The starting design is a 66-residue minibinder that lays its first strand alongside a strand of its target, a phage tail protein from Actinomycetota, and rests its second helix on the neighboring surface.

Target sequence, possibly one domain of the protein: MSDYRALGTDTIQPILTFRFSVALDGIGEFEATEVSGLGYEIEMIEDEIVGPSGSASLRKMPGHLDYDEIEITRPLSSDTTLWDWMKRLAVDGEDVNGVRSNGTIVLYDSAANPVAEWKFERSWPISYSVADLDISDASVVTETIKLTHEYLERTT

Starting binder sequence: SLYLELLVGGRSFVLRDANDDAEEYLRRLRRQARRLPPRRRRLAEYAIDVFGPRAREFADALRRAS

This is the structural model for those sequences.
């Protein structure tokens, strides 16, 4: 494999399998090798109830949903879509409400059939990272964006 | 708060505060890259070259906002 110092690459990538498609409204569409954080938990609120006889019991009630942050990883390329999104907020000083994006993520199987779809709302990037990976038959640089958001739904 | 992160040979280097000096940050990254075997080193140096201008812009913006 040739030197990675070559400029932003349309060169043949190492053996990486794209398993996800990502569409971010007003930002872009791309494929990803890894997605995590498609989940949430329901907060439990506890309260004490005292009855007429003075006995106490514990009531458990559902609270707010606590969404995991979504992490999306893809090979670094000449496509600066993710950096440009982070830059609008982190460097250009745009208001967060103006950079929020609703998104759709689709997982595909090895035969390229869609097997799951998630939608999330009002996302914005809280971090952007780059990493070198040492894979035994190839070397690759990846980029990862970490998103906070306000709604997640599995639609299929 | 917003932050940038570069992983060099699996070791994380975060840039987050207005007091962070971008040139010192980049020097730390290159020092870490020099500890890697040649193949890993070349990959890390490429990542640092791509990331460096972004880190400088971010650090300057943090300083302007503080």
């Amino acid at each position: 494999m040739s030197d990675y110092r070559a400029l932003g690459t349309d060169t043949i990538q190492p053996i990486l399998t794209f398993r996800f498609s990502v569409a971010l409204d007003g930002i872009g569409e791309f494929e990803a090798t890894e997605v995590s954080g498609l989940g949430y938990e329901i907060e439990m609120i506890e309260d004490e109830i005292v009855g007429p006889s003075g006995s106490a019991s514990l009531r458990k009630m559902p609270g707010h949903l606590d969404y995991d942050e979504i992490e999306i990883t893809r090979p670094l390329s000449s496509d600066t879509t993710l950096w440009d999104w982070m830059k609008r907020l982190a460097v250009d000083g745009e208001d967060v409400n103006g950079v929020r994006s609703n998104g759709t993520i689709v997982l595909y199987d090895s035969a390229a059939n869609p097997v799951a779809e998630w939608k999330f709302e009002r996302s914005w990037p809280i971090s952007y990272s780059v990493a070198d990976l040492d894979i035994s038959d190839a070397s690759v640089v990846t980029e990862t964006i970490k998103l906070t958001h306000e709604y997640l739904e599995r639609t299929t | 708060s917003l932050y940038l992160e570069l992983l060099v040979g699996g070791r994380s280097f975060v840039l987050r505060d207005a007091n962070d000096d971008a040139e010192e940050y980049l020097r730390r990254l290159r020092r870490q890259a020099r500890r890697l075997p040649p193949r890993r080193r070349r990959l890390a140096e490429y990542a640092i070259d791509v990331f460096g201008p972004r880190a400088r812009e971010f650090a300057d913006a943090l300083r302007r906002a503080s």

All structures and binding changes described here are computational predictions, not experimental observations.

Binder residues Y3, E5 and L7 pair their backbones with target I126, Y128 and V130, while binder L2 and L4 lie against a hydrophobic patch. The binder's second helix runs from R40, which forms salt bridges with target D132 and D134, to F58 and A61, which meet target A90 and V91. Each new design is made from, and compared with, the best so far, called the working design.

## Design 1

What happens when the binder takes L43E, Y46H and F58A together?

Result: The design ranks far worse and has no reliable bound pose. In the working design, L43 contacts target D132 and S139 to V141, Y46 meets target Y4 and V141, and F58 meets target A90. Lost packing and an acid placed near D132 are both plausible causes.

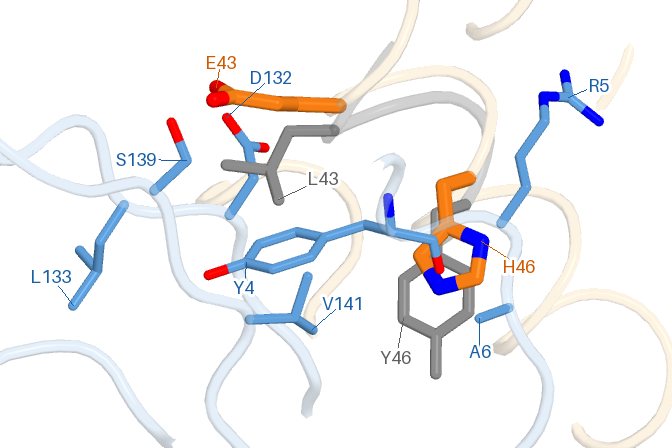
L43E and Y46H are overlaid on the earlier pose near target Y4, D132 and V141, with old side chains gray, new ones orange and target residues blue. Throughout, dashed lines are the polar contacts of just the one model drawn; a bond that most other predictions lack is treated as absent in the text.

## Design 2

How does the binder fare with L7P, V8I and Y46F?

Result: Predicted affinity falls sharply, and the binder cannot be placed with confidence. Its L7 makes a backbone hydrogen bond with target V130, and V8 only grazes target D132. Proline lacks the amide hydrogen used in strand pairing, making it a likelier cause than the two conservative substitutions.

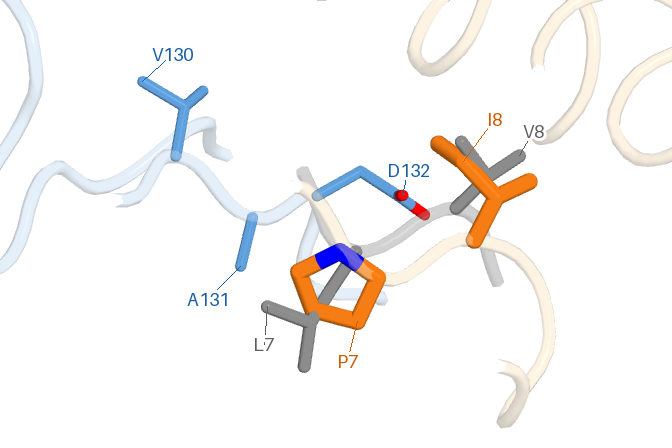
L7P and V8I are overlaid on the earlier pose beside target V130, A131 and D132.

## Design 3

What does Y3R do in the binder's first strand?

Result: It is predicted to be very harmful, leaving no dependable pose. Besides pairing through its backbone, Y3 lies against target S127 and hydrogen-bonds to target K146. Arginine removes the ring and may be repelled by that lysine.

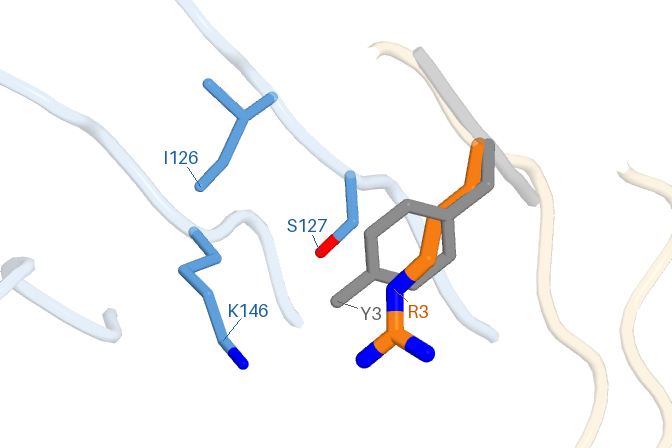
Y3R is shown with target I126, S127 and K146.

## Design 4

What is the effect of binder substitution L7P alone?

Result: The modelled interface deteriorates severely, and the pose becomes uncertain. L7 pairs with target V130 and rests on target A131. Proline is enough to cause the loss by itself, probably because its constrained backbone interrupts the pairing.

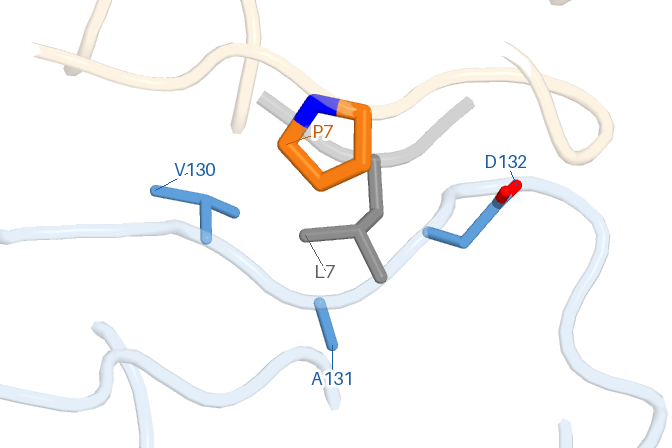
L7P appears beside target V130, A131 and D132.

## Design 5

How does the binder respond to L4N?

Result: It is predicted to bind far more weakly, with no trustworthy pose. L4 sits among target W83, M86 and Y128. Asparagine is similar in size, but burying its polar amide among these largely nonpolar side chains is probably costly.

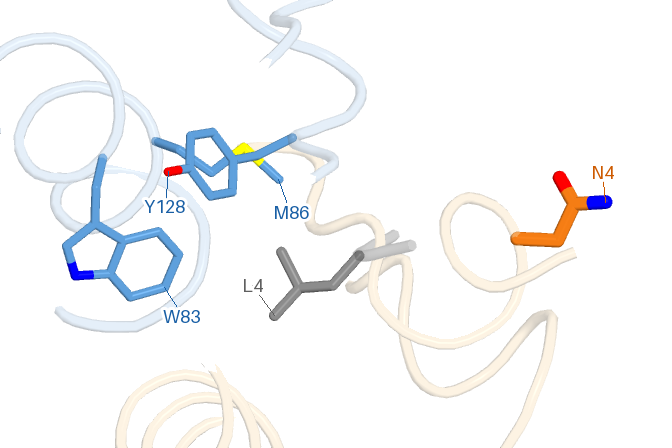
L4N is overlaid on the earlier pose among target W83, M86 and Y128.

## Design 6

Where does a binder with L7P, R39E and Y46R rank?

Result: It ranks far worse, and its placement is unresolved. R39 has no lasting target contact to lose, whereas Y46 touches target Y4 and V141. Since L7P alone produces a large drop, little can be learned about the other two.

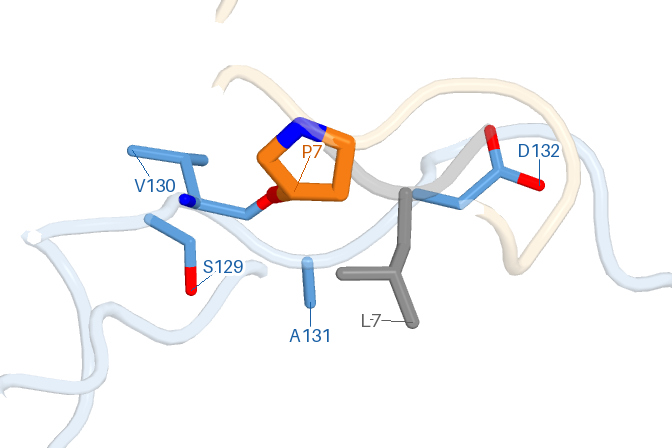
L7P is drawn against target S129 to D132.

## Design 7

What follows from L2P, L7E and R54Y in the binder?

Result: Predicted affinity falls steeply, and no convincing pose emerges. L2 ordinarily contacts target L89, A90, W124 and I126, and L7 lies on target A131. R54 leans on target W83 and hydrogen-bonds to target Y128. With three contact sites altered, the cause cannot be assigned.

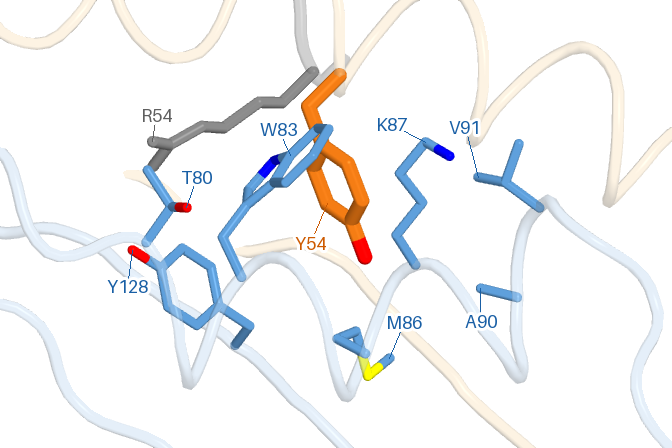
R54Y is shown near target W83, K87 and Y128.

## Design 8

How do Y46F, R54N and F58V affect the binder's second helix and its interface?

Result: The modelled interface deteriorates greatly, leaving the pose in doubt. All three side chains shrink, so the helix may lose part of its reach toward target Y4, W83, Y128 and A90.

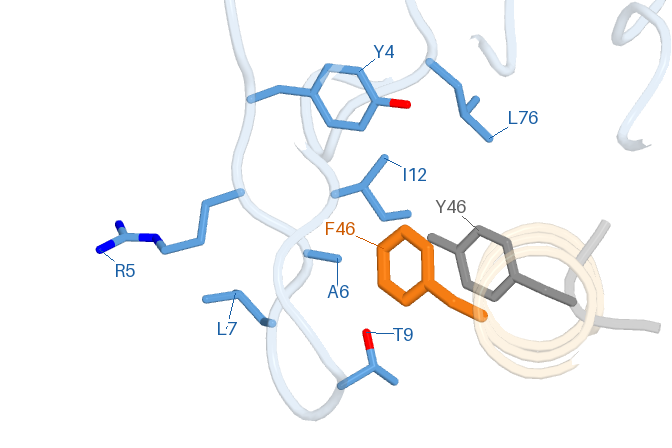
Y46F appears with target residues including Y4, L7 and L76.

## Design 9

What if the binder carries only R54P?

Result: This design ranks far worse and lacks a credible pose. Proline cannot reproduce the arginine's contact with target W83 or its hydrogen bond to target Y128. It also tends to kink helices, so the damage may extend to the fold.

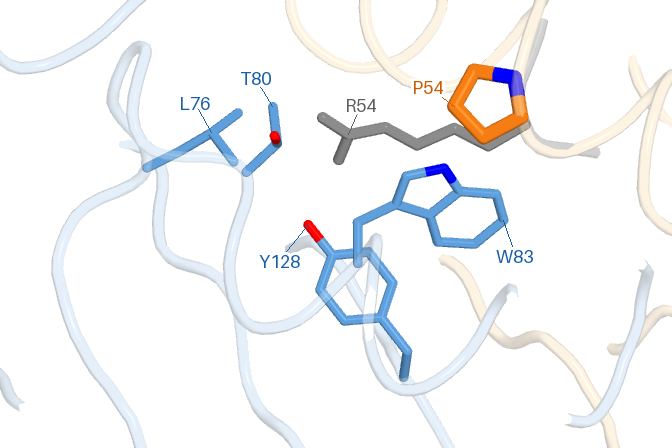
R54P is drawn with target L76, T80, W83 and Y128.

## Design 10

What comes of combining binder substitutions L2P, Y3F and V50A?

Result: The combination is predicted to be very harmful, and no firm pose remains. Y3F removes the hydroxyl that bonds to target K146, L2P offers less to the patch around target L89, and V50A shortens the side chain facing target L76. Any of these could contribute.

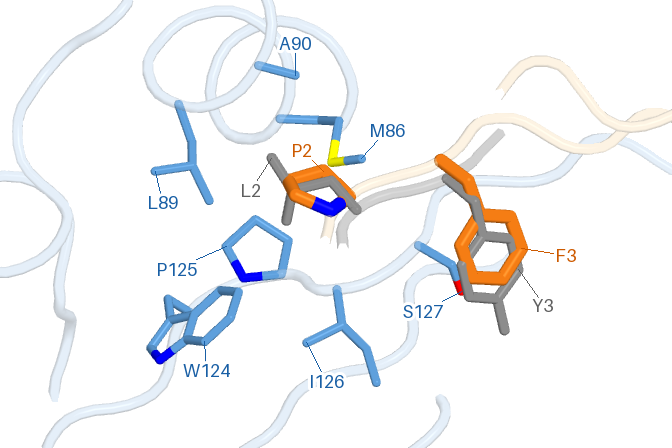
L2P and Y3F are shown near target L89, W124, I126 and S127.

## Design 11

How does a binder with E5D, R39Q and L43T compare?

Result: It is predicted to bind much more weakly, in no well-defined position. E5 pairs with target Y128 and V130, and aspartate generally suits strands less well. Threonine may also cover target V140 and V141 less fully than L43 does. R39 has no regular target partner.

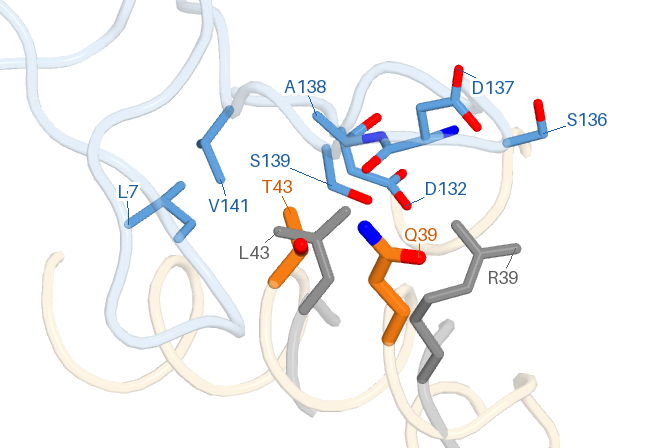
L43T and R39Q appear near target D132, S139 and V141.

## Design 12

What do L2D, L43M and F51Y do to the binder?

Result: Predicted affinity falls a long way, and the pose is unreliable. L2D brings a charge to the hydrophobic patch around target L89, while F51Y adds a hydroxyl near target V130. Either could be unfavorable, and a cost from L43M cannot be excluded.

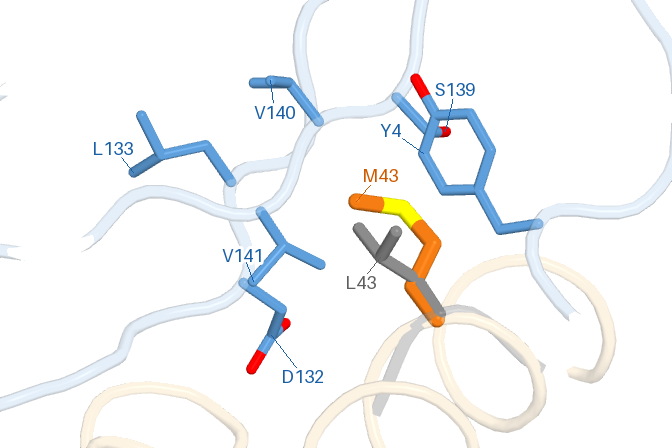
L43M is overlaid on the earlier pose near target D132, S139, V140 and V141.

## Design 13

What happens when E5R reverses a charge on the binder's strand?

Result: The design ranks far worse, with no secure placement. E5 lies against target S129 and pairs through its backbone, as arginine could in principle also do. It has no salt bridge to the target, so the contacts do not explain the loss.

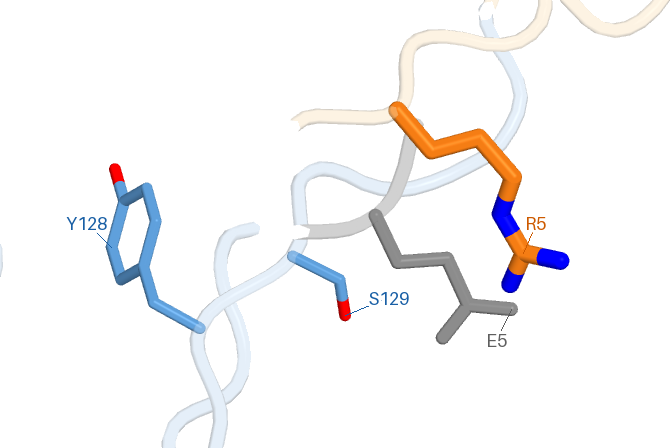
E5R is shown beside target Y128 and S129.

## Design 14

How does the binder do with V8G, E45R and F51M?

Result: The modelled interface deteriorates sharply, and no clear pose is found. V8 only brushes target D132, E45 has no consistent target contact, and F51 rests on target V130. Glycine may loosen the strand, but this design cannot separate the three effects.

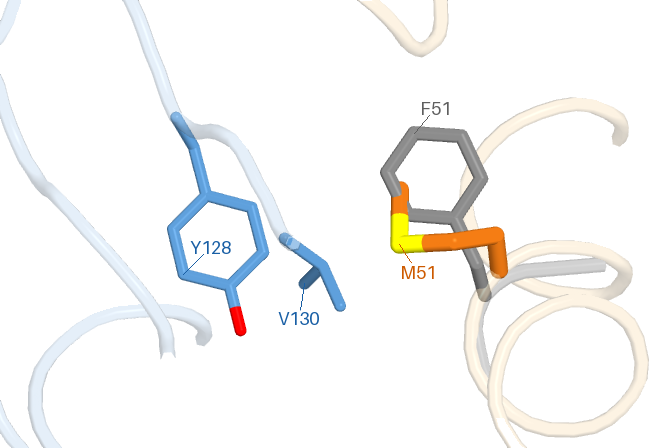
F51M is overlaid on the earlier pose by target Y128 and V130.

## Design 15

What does L2M do near the start of the binder chain?

Result: The binder is predicted to bind more tightly, and this becomes the working design. M2 keeps the contacts with target L89, A90 and I126, loses W124 and gains M86. The flexible, nonpolar methionine may fit this patch more comfortably. Elsewhere, binder L7 gains a backbone hydrogen bond with target D132, and binder Y46 picks up target L7 and G8.

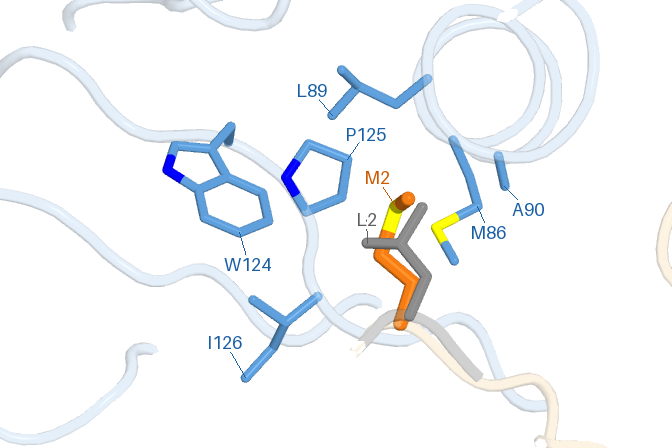
L2M is drawn among target M86, L89, A90, W124 and I126.

## Design 16

What is the effect of adding L7T, Y25F and F51M to the binder?

Result: Predicted affinity rises, and all three join M2 in the working design. T7 retains the backbone bonds with target V130 and D132 and the contact with A131. M51 touches target Y128 and V130, as F51 does just before the change, and position 25 has no stable target contact either way.

Binder R40 regains its salt bridge with target D134, while binder Y46 loses target L7 and G8. Threonine's preference for strands may help, but the contacts give no clear explanation, and no single substitution can take the credit.

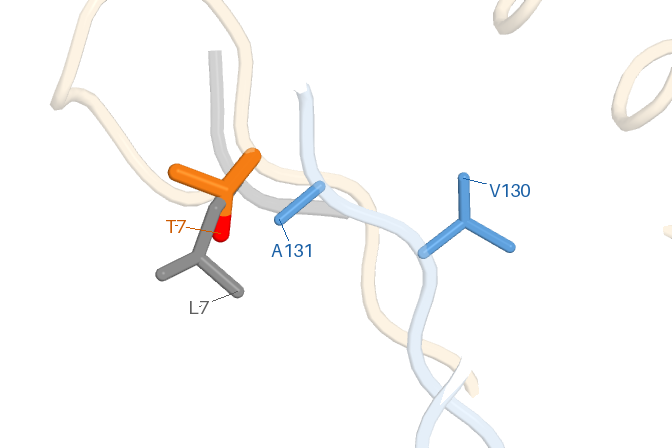
L7T appears beside target V130 and A131.

## Design 17

Where do binder substitutions R31E, Y46R and V50A leave the ranking?

Result: The design ranks far worse and is set aside. In the working design, Y46 and V50 both lie against target L76, whereas neither R46 nor A50 holds a steady target contact. Uncovering that leucine is a plausible cause. Position 31 makes no persistent contact before or after.

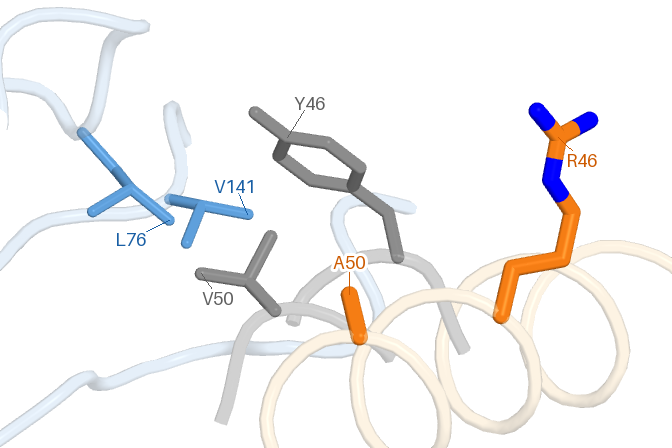
Y46R and V50A are shown with target L76 and V141.

## Design 18

How does the binder respond to M2L, R16P and Y46R?

Result: It is predicted to bind far more weakly, so the working design stands. L2 here touches the same target residues as M2, including M86, so that contact alone does not explain methionine's earlier advantage. Binder position 46 trades target L76 for target L7. P16 has no regular target contact but might distort its loop. The shares of blame remain unknown.

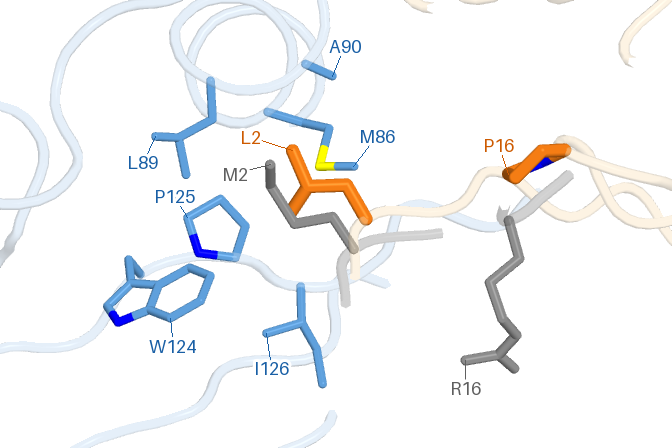
M2L and R16P are shown with target M86, L89, A90 and I126.

## Design 19

What happens with T7P, D49E and A55L in the binder?

Result: The modelled interface deteriorates greatly, and none of the three is kept. P7 still touches target V130, A131 and D132 but loses T7's backbone bonds. The pose shifts, and binder Y3 loses its hydrogen bonds to target I126, Y128 and K146.

Position 49 stays without a lasting contact, and L55 only grazes target W83. New contacts from binder L43 to target L133, and from binder Y46 and M51 to target L76, do not compensate. As in design 4, proline probably disrupts the strand pairing.

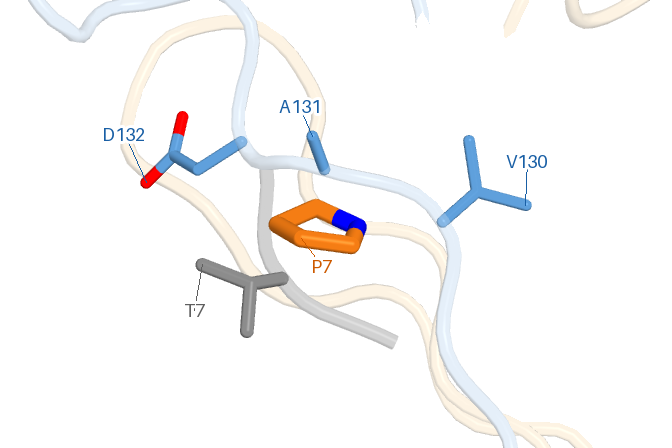
T7P is drawn beside target V130, A131 and D132.

## What the target wants

The best overall is design 16, which carries L2M, L7T, Y25F and F51M, ranks far better than the start and has a confidently predicted interface.

Final binder sequence: SMYLELTVGGRSFVLRDANDDAEEFLRRLRRQARRLPPRRRRLAEYAIDVMGPRAREFADALRRAS

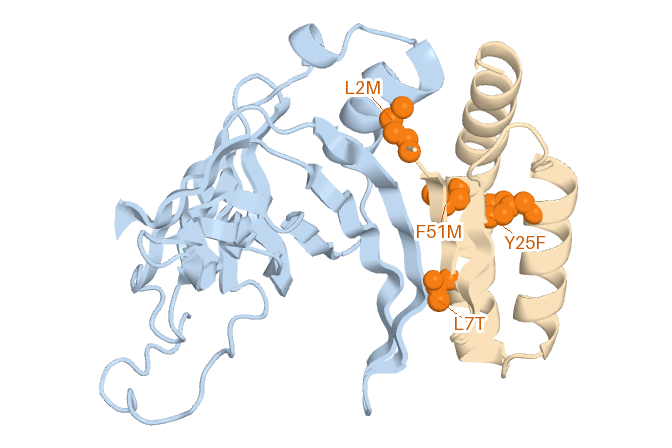
The whole final complex is shown with the target pale blue, the binder pale orange and the side chains changed by L2M, L7T, Y25F and F51M as orange spheres.

The predictions favor an unbroken binder strand whose positions 3, 5 and 7 pair with the target backbone from I126 to D132. Tyrosine at 3, which reaches target K146, and glutamate at 5 each rank far above arginine. Position 7 accepts leucine or threonine. The hydrophobic patch appears to want nonpolar partners, with methionine preferred to leucine at binder position 2 and leucine to asparagine at 4.

Along the binder's second helix, the favored design keeps R40 beside target D132 and D134, and R54 against target W83 and Y128. Its hydrophobic or aromatic side chains cover the rest: L43 on target V141, Y46 and V50 on target L76, M51 on target Y128 and V130, and F58 on target A90. These preferences are less certain, because they rest mostly on modelled contacts and combined substitutions.

The predictions argue most directly against proline at binder position 7 or 54, arginine at 3 or 5, and asparagine at 4. More tentatively, they discourage shrinking or charging the side chains that cover the target's nonpolar surface.